A nanobody against dephospho-CoA kinase from Salisediminibacterium

The target, the kinase or possibly one domain of it: MIIGLTGGIGTGKSTVSKMMRGFDWVVVDADVIARQVVEPHEPAFEAIVEAFGDDIVSEETGTINREKLGRIVFDDEEKRERLNSIVHPAVREAMKAEAEEAKDYGAEVVVMDIPLLIESDLFHMVERTVLVYAPEEQQIERVMERNGLTEDEVRARLRAQLPIEEKKQRVDDVIDNSGSLEELEAEVSAYVETIHNLLA

The starting binder, a 114-residue nanobody: QVQLQESGGGLVQAGGSLRLSCAASGSLSNTFEVGWYRQAPGKQREFVAISIRGRTSYAGSVKGRFTISRDNAKNTVYLQMNSLEPEDTAVYYCNVGFEWGSYWGQGTQVTVSA

Predicted starting complex, target first:
Amino acid sequence: MIIGLTGGIGTGKSTVSKMMRGFDWVVVDADVIARQVVEPHEPAFEAIVEAFGDDIVSEETGTINREKLGRIVFDDEEKRERLNSIVHPAVREAMKAEAEEAKDYGAEVVVMDIPLLIESDLFHMVERTVLVYAPEEQQIERVMERNGLTEDEVRARLRAQLPIEEKKQRVDDVIDNSGSLEELEAEVSAYVETIHNLLA
Amino acid sequence: QVQLQESGGGLVQAGGSLRLSCAASGSLSNTFEVGWYRQAPGKQREFVAISIRGRTSYAGSVKGRFTISRDNAKNTVYLQMNSLEPEDTAVYYCNVGFEWGSYWGQGTQVTVSA
Repeated sequence: MIIGLTGGIGTGKSTVSKMMRGFDWVVVDADVIARQVVEPHEPAFEAIVEAFGDDIVSEETGTINREKLGRIVFDDEEKRERLNSIVHPAVREAMKAEAEEAKDYGAEVVVMDIPLLIESDLFHMVERTVLVYAPEEQQIERVMERNGLTEDEVRARLRAQLPIEEKKQRVDDVIDNSGSLEELEAEVSAYVETIHNLLA
Repeated sequence: QVQLQESGGGLVQAGGSLRLSCAASGSLSNTFEVGWYRQAPGKQREFVAISIRGRTSYAGSVKGRFTISRDNAKNTVYLQMNSLEPEDTAVYYCNVGFEWGSYWGQGTQVTVSA
């Protein structure tokens, strides 16, 4: 089973992801994959170098010089679209390949950890969705503490995403992170049991 | 090289108005995040205004007085500042971001005298 894991800023999705690994669930992290697909030996790296030339490769590290590439595509919308047409499909294919590999090695559950799953309309990549939930007030408090942002800045960033209550209506399952860490562990454990019962 | 050039800062009396401009060297897309931040002496940089995916948001201290806008045809971000107060005195920074980069201007000084 492939489960899409999502959340909102300050909901504690990364904590849930770590707990799921503790139940021998394989977690495929979209942000990690996005960095990996542009590494020097990857097809997307070769395609980027072919499209943009060797000048965007760091002589020191052999990796994409993201600052140089960013400047090139900031100034040229056509080049920006070209870059996205290389990178976005590579990320999706790498995530699918990692999920299939995990299943071939006997994983019963693979979690695709996708922060903007709903906003990016990526439901087709997964069989079931779960939201890590926290009430908006707790999202604000947690981000203020973690990132040193003011309440006003946090509220501004929340307005740029779907409200957590709307996300809750668009997913199959919810893991409630409104309580203590111990309560969250119980929520995750109960969710893991629910999914295993569905597979039985 | 990406360049963000702020202008329009200066000295103004309380109750006055200023319009800050931030000219970008490259094309501004509606998908880019654009924002204004400010830093007073001895304080941390603070959020002023942001435009993300066609939505605008403001710090509570400036809401109703300040307006962020952009003109993508001119590659320029604006901050209209009305009813200025001495507490608005700061260096104002423009920020533009997208998936492959986040860029800051060098800042423009705004000084509001009593």

The site was largely helical. One part ran from target R66 to H88, mixing charged residues with the nonpolar L69, V73, F74, L83 and V87, and faced mainly CDR1 and CDR3. Another, from target D152 into the loop at Q161 to P163, faced CDR2 and nearby framework. Numbering is sequential along each chain, not by an antibody scheme. All structures and outcomes were computed with a predictive model rather than measured.

The first candidate was W to M at position 100 in CDR3, where the tryptophan lay against target R66, L69, L83 and V87. Predicted affinity decreased sharply, and the binder could no longer be placed reliably. A thin, flexible methionine probably could not cover the surface that the broad indole had.

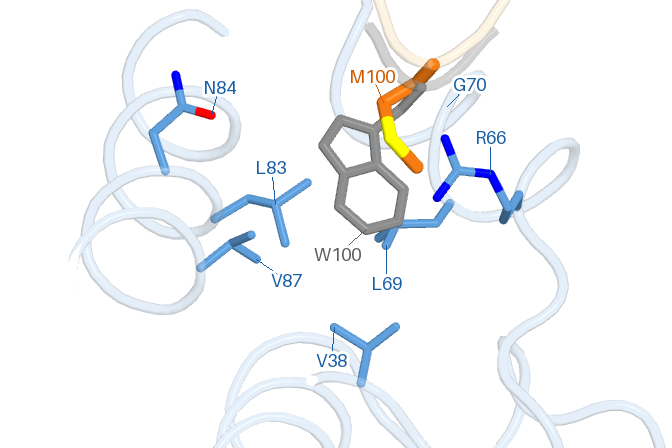
W to M at position 100 near target R66, L69, L83 and V87, with the old side chain gray, the new one orange and target residues blue. Throughout, dashed lines are the polar contacts of just the one model drawn; the text counts only contacts that most of the models share.

Next came S to Y at position 29 in CDR1, where the serine only grazed target R80. The calculation disfavored it. The tyrosine rested on target E77 and R80, while binder W100 left L69 and picked up V73 and N84. The added bulk may have shifted the neighboring loop to little benefit.

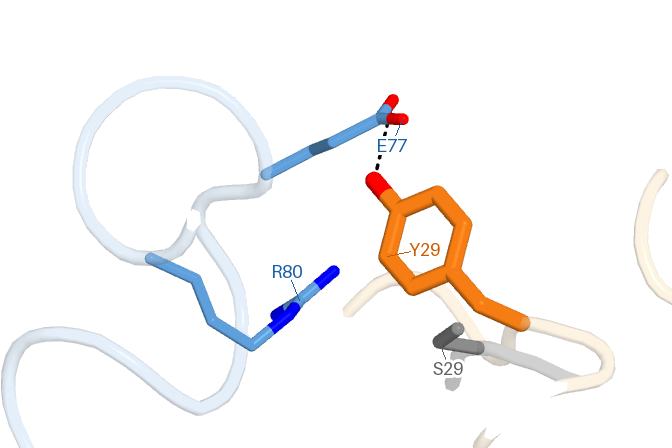
S to Y at position 29, with target E77 and R80.

Y to E at position 58 altered a CDR2 residue that made no lasting contact with the target. It was predicted to be beneficial and became the running best. The glutamate found no steady partner either, and the backbone of binder G26 lost a hydrogen bond to target D75, so the contacts did not explain the gain.

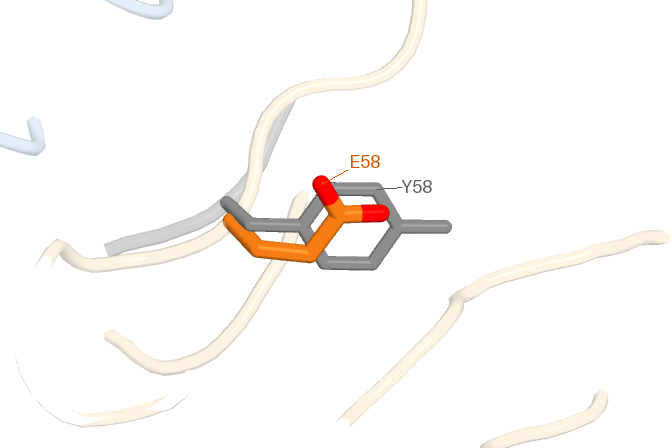
Y to E at position 58, with no target residue near enough to draw.

Two CDR2 replacements followed together, R to F at position 53 and S to G at position 57. The arginine had hydrogen-bonded to the backbone of target A160, and the serine had sat against A156. The pair was expected to enhance affinity, and both were carried forward. The new residues made only glancing contact, F53 with target L116 and G57 with A156, R159 and A160. Elsewhere, binder R55 reached target Q161, S27 bonded to R80 and the E99 backbone to R66, though some other contacts lapsed. The loop may have settled differently, but neither replacement could be credited alone.

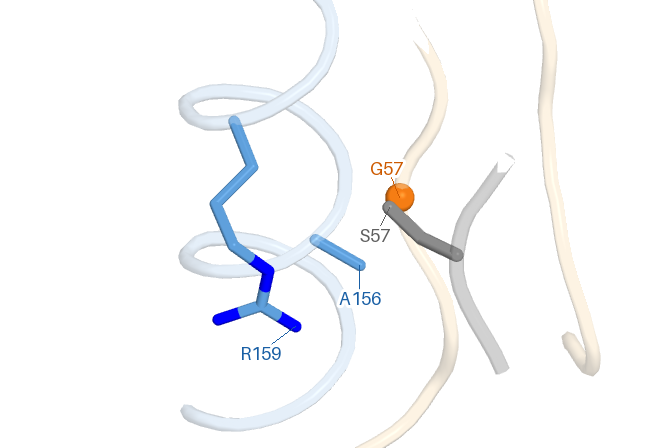
S to G at position 57, with target A156 and R159.

G to A at position 26 added a methyl group to a CDR1 residue that had just brushed target F74 and D75. This was expected to hurt. The alanine met D75, but binder A24 came away from target F74, and binder S27 from E77. Glycine may have allowed a backbone shape that suited those neighbors.

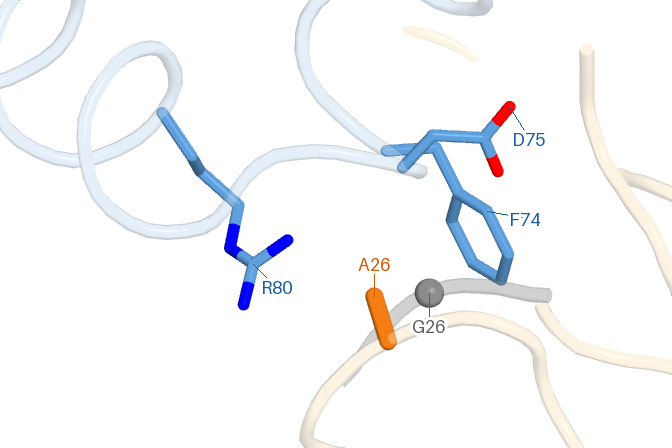
G to A at position 26, with target F74, D75 and R80.

In CDR3, Y to F at position 103 removed the hydroxyl from a tyrosine that lay on target F74 and hydrogen-bonded to the backbone of G70 and R71. Predicted affinity increased, making this the running best. The phenylalanine packed against R71 and F74, and binder Q3 took over from V2 on those same residues, adding a hydrogen bond to target D75. The ring apparently mattered more than the hydroxyl, whose removal may have let the N-terminal strand sit better.

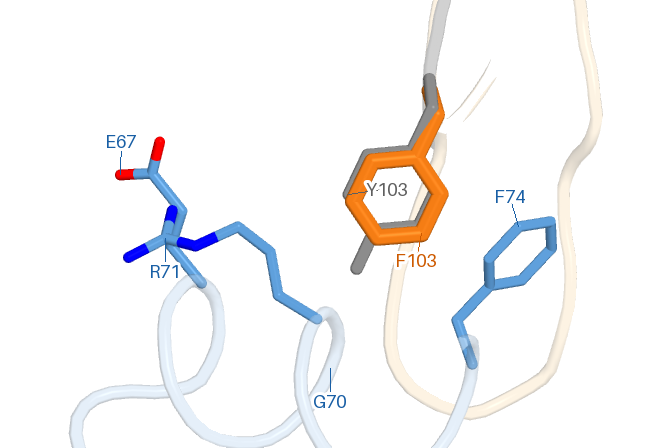
Y to F at position 103, with target E67, G70, R71 and F74.

The next candidate was F to N at position 98, whose CDR3 ring nestled among target G70, V73, F74 and R80. It was predicted to be strongly deleterious, and no trustworthy binding arrangement emerged. A short polar amide was presumably a poor match for this mostly nonpolar patch.

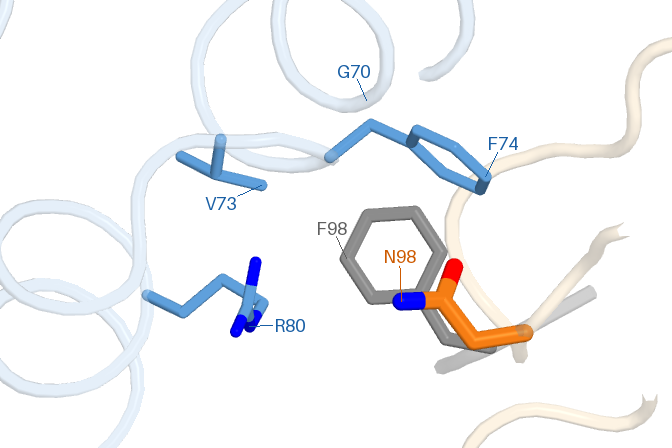
F to N at position 98, with target G70, V73, F74 and R80.

F to S at position 98 exchanged the same ring for a small hydroxyl side chain. Predicted affinity fell steeply. The serine held no stable contact, binder W100 lost target V73, and binder S27 lost its bond to R80. As with asparagine, removing the ring seemed to take away a support for the surrounding interface.

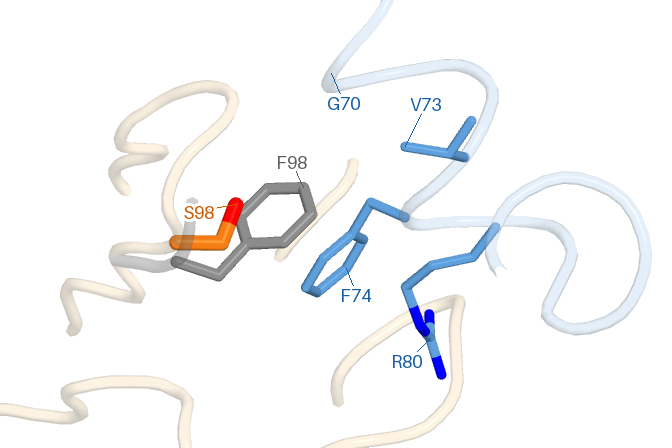
F to S at position 98, with target G70, V73, F74 and R80.

S to D at position 27 was then combined with E to H at position 99. The serine had hydrogen-bonded to target E77 and R80, while the glutamate had lain against and bonded to H88, its backbone bonding to R66. The calculation strongly disfavored the pair and gave no dependable pose. An acid beside E77 or a weakened link to H88 could each have contributed.

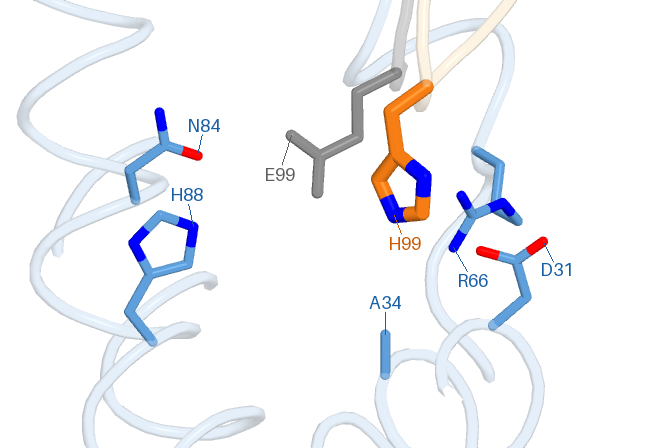
E to H at position 99, with target D31, A34, R66, N84 and H88.

G to I at position 57 put a branched side chain where glycine had skimmed target A156, R159 and A160. It was expected to reduce affinity greatly. The isoleucine did pack on A156 and R159, but binder R55 lost its packing on target A160 and Q161, and S27 its bond to R80. The side chain may have propped CDR2 away from the target.

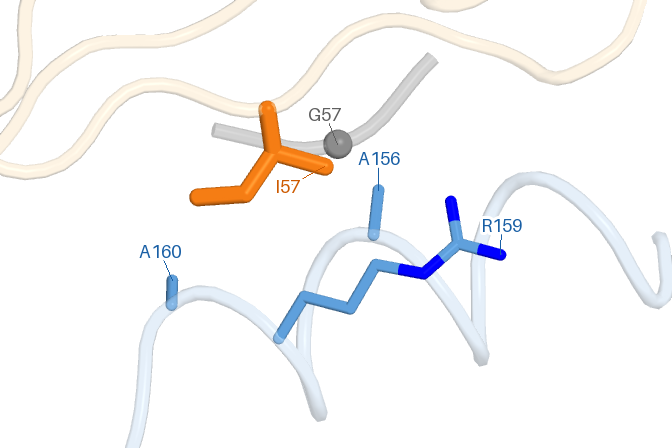
G to I at position 57, with target A156, R159 and A160.

Another candidate joined R to V at position 55 with F to Y at position 98. The arginine had stretched along target A160 to P163, bonding to the backbone of R159 and Q161, and the phenylalanine had occupied the patch around V73 and F74. The combination was expected to hurt badly. The binder docked differently, with V55 on target E67, G70 and R71 and the Y98 backbone bonded to H88. Both parts of the interface had been disturbed at once, so the blame could not be apportioned.

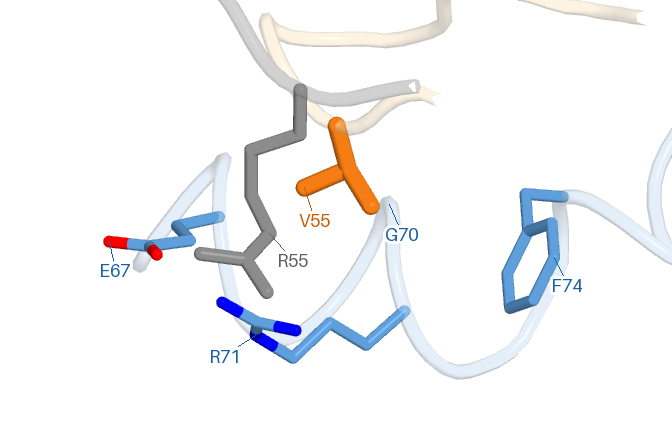
R to V at position 55, with the old binder laid onto the new pose and target E67, G70, R71 and F74 drawn.

S to K at position 27 replaced the serine that bonded to target E77 and R80. This was predicted to be neutral, and the running best stood. The lysine formed a salt bridge with E77 and bonded to R80 through its backbone, probably trading one adequate polar arrangement for another.

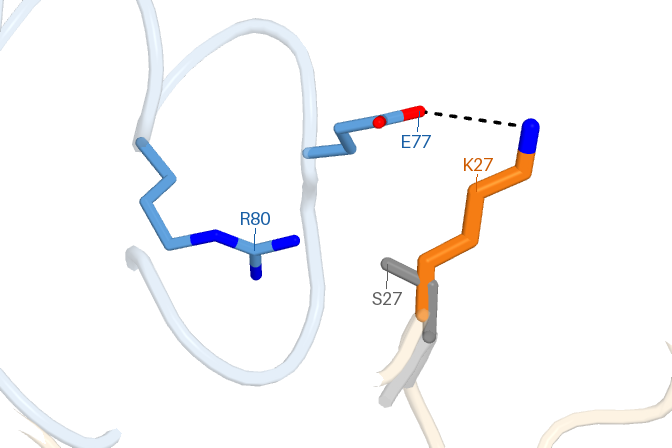
S to K at position 27, with target E77 and R80.

I to L at position 52 came with R to K at position 55. In CDR2, the isoleucine had rested on target A160, and the arginine had spanned R159 to P163. Predicted affinity was essentially unchanged, and neither was kept. The leucine hardly reached A160, and the lysine retained only its packing on that residue. The arginine's extensive contacts thus appeared less important than they looked, at least with another long, basic residue in its place.

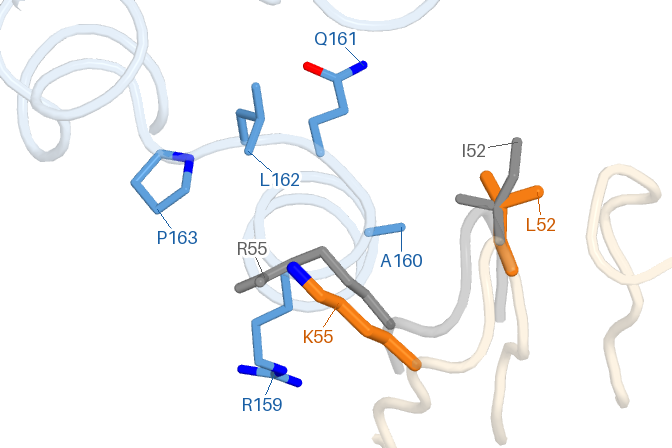
R to K at position 55 and I to L at position 52, with target R159 to P163.

I to V at position 52 shortened the side chain that lay on target A160. The calculation showed no real preference, so the isoleucine stayed. Valine only grazed A160, and the backbone of binder S61 gained a bond to target D152. As with leucine, loosening the A160 contact seemed to cost little.

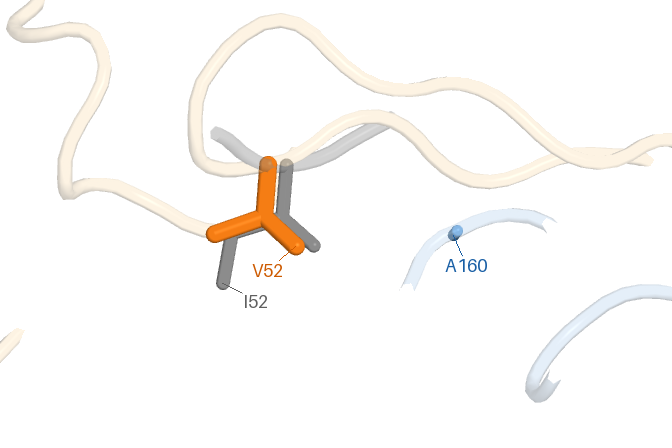
I to V at position 52, with target A160.

S to D at position 27 was also paired with T to L at position 56. The serine had bonded to target E77 and R80, and the threonine had lightly touched R159 and A160. Predicted affinity dropped markedly. The leucine remained peripheral, whereas the aspartate sat close to the like charge of E77, and binder Q3 lost target R71 and D75. Repulsion would fit both aspartate candidates and the tolerance of lysine, although aspartate was never tried alone.

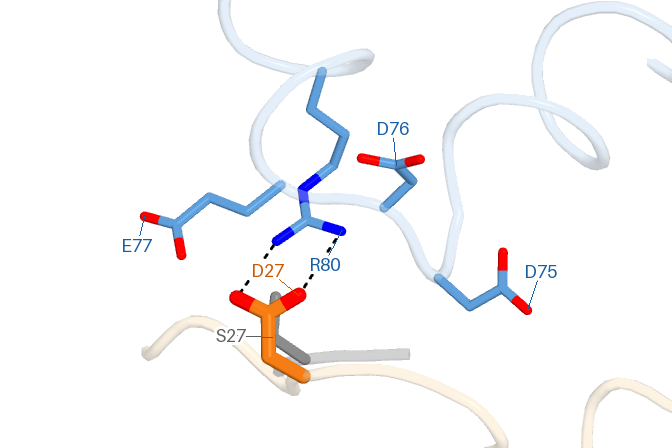
S to D at position 27, with target D75, D76, E77 and R80.

G to W at position 57 introduced an indole at the glycine facing target A156, R159 and A160. It was predicted to be deleterious. The tryptophan lay on R159, but binder Y37 lost its bond to target R157, S27 its bond to R80, and L4 its contact with F74. Crowding was again plausible, though isoleucine had fared worse, so shape probably mattered as well as size.

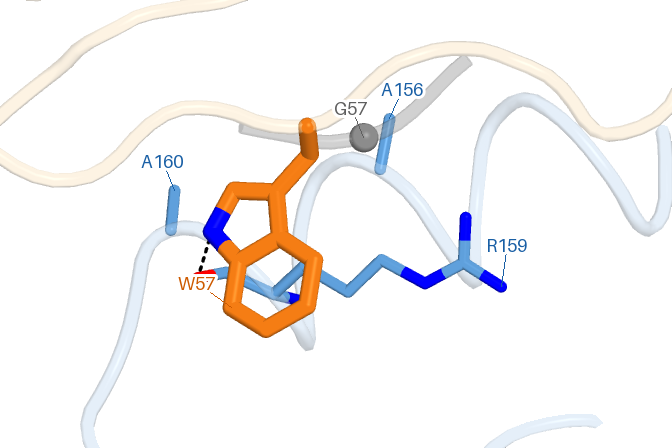
G to W at position 57, with target A156, R159 and A160.

The best design overall carried Y to E at position 58, R to F at position 53, S to G at position 57 and Y to F at position 103. Its predicted affinity was far above that of the start, and its interface was modelled with confidence. Its sequence: QVQLQESGGGLVQAGGSLRLSCAASGSLSNTFEVGWYRQAPGKQREFVAISIFGRTGEAGSVKGRFTISRDNAKNTVYLQMNSLEPEDTAVYYCNVGFEWGSFWGQGTQVTVSA

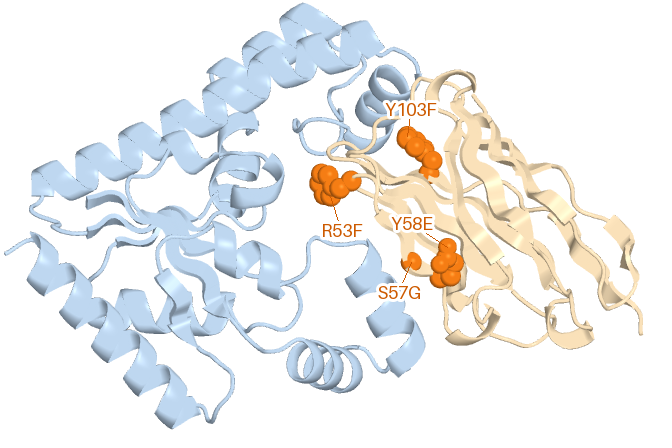
The whole final complex, with the target pale blue, the binder pale orange and side chains that differ from the start as orange spheres.

For this target, the predictions favored large aromatic residues in CDR3: F98 against target G70, V73, F74 and R80, and W100 against R66, L69, V73, L83 and V87. Target F74 was a hub, also met by binder Q3, L4, A24, L28, F32, V96 and F103, with phenylalanine preferred to tyrosine at 103. In CDR1, the calculation favored glycine at 26, serine over tyrosine at 29, and serine or lysine at 27 facing target E77. In CDR2, it favored glutamate at 58 and the pairing of glycine at 57 with F53, which finally lay on target E119. It tolerated other aliphatic residues at 52, and lysine at 55 alongside leucine at 52. The predictions argued against small polar residues at 98, methionine at 100, bulk at 57 and, less certainly, an acid at 27.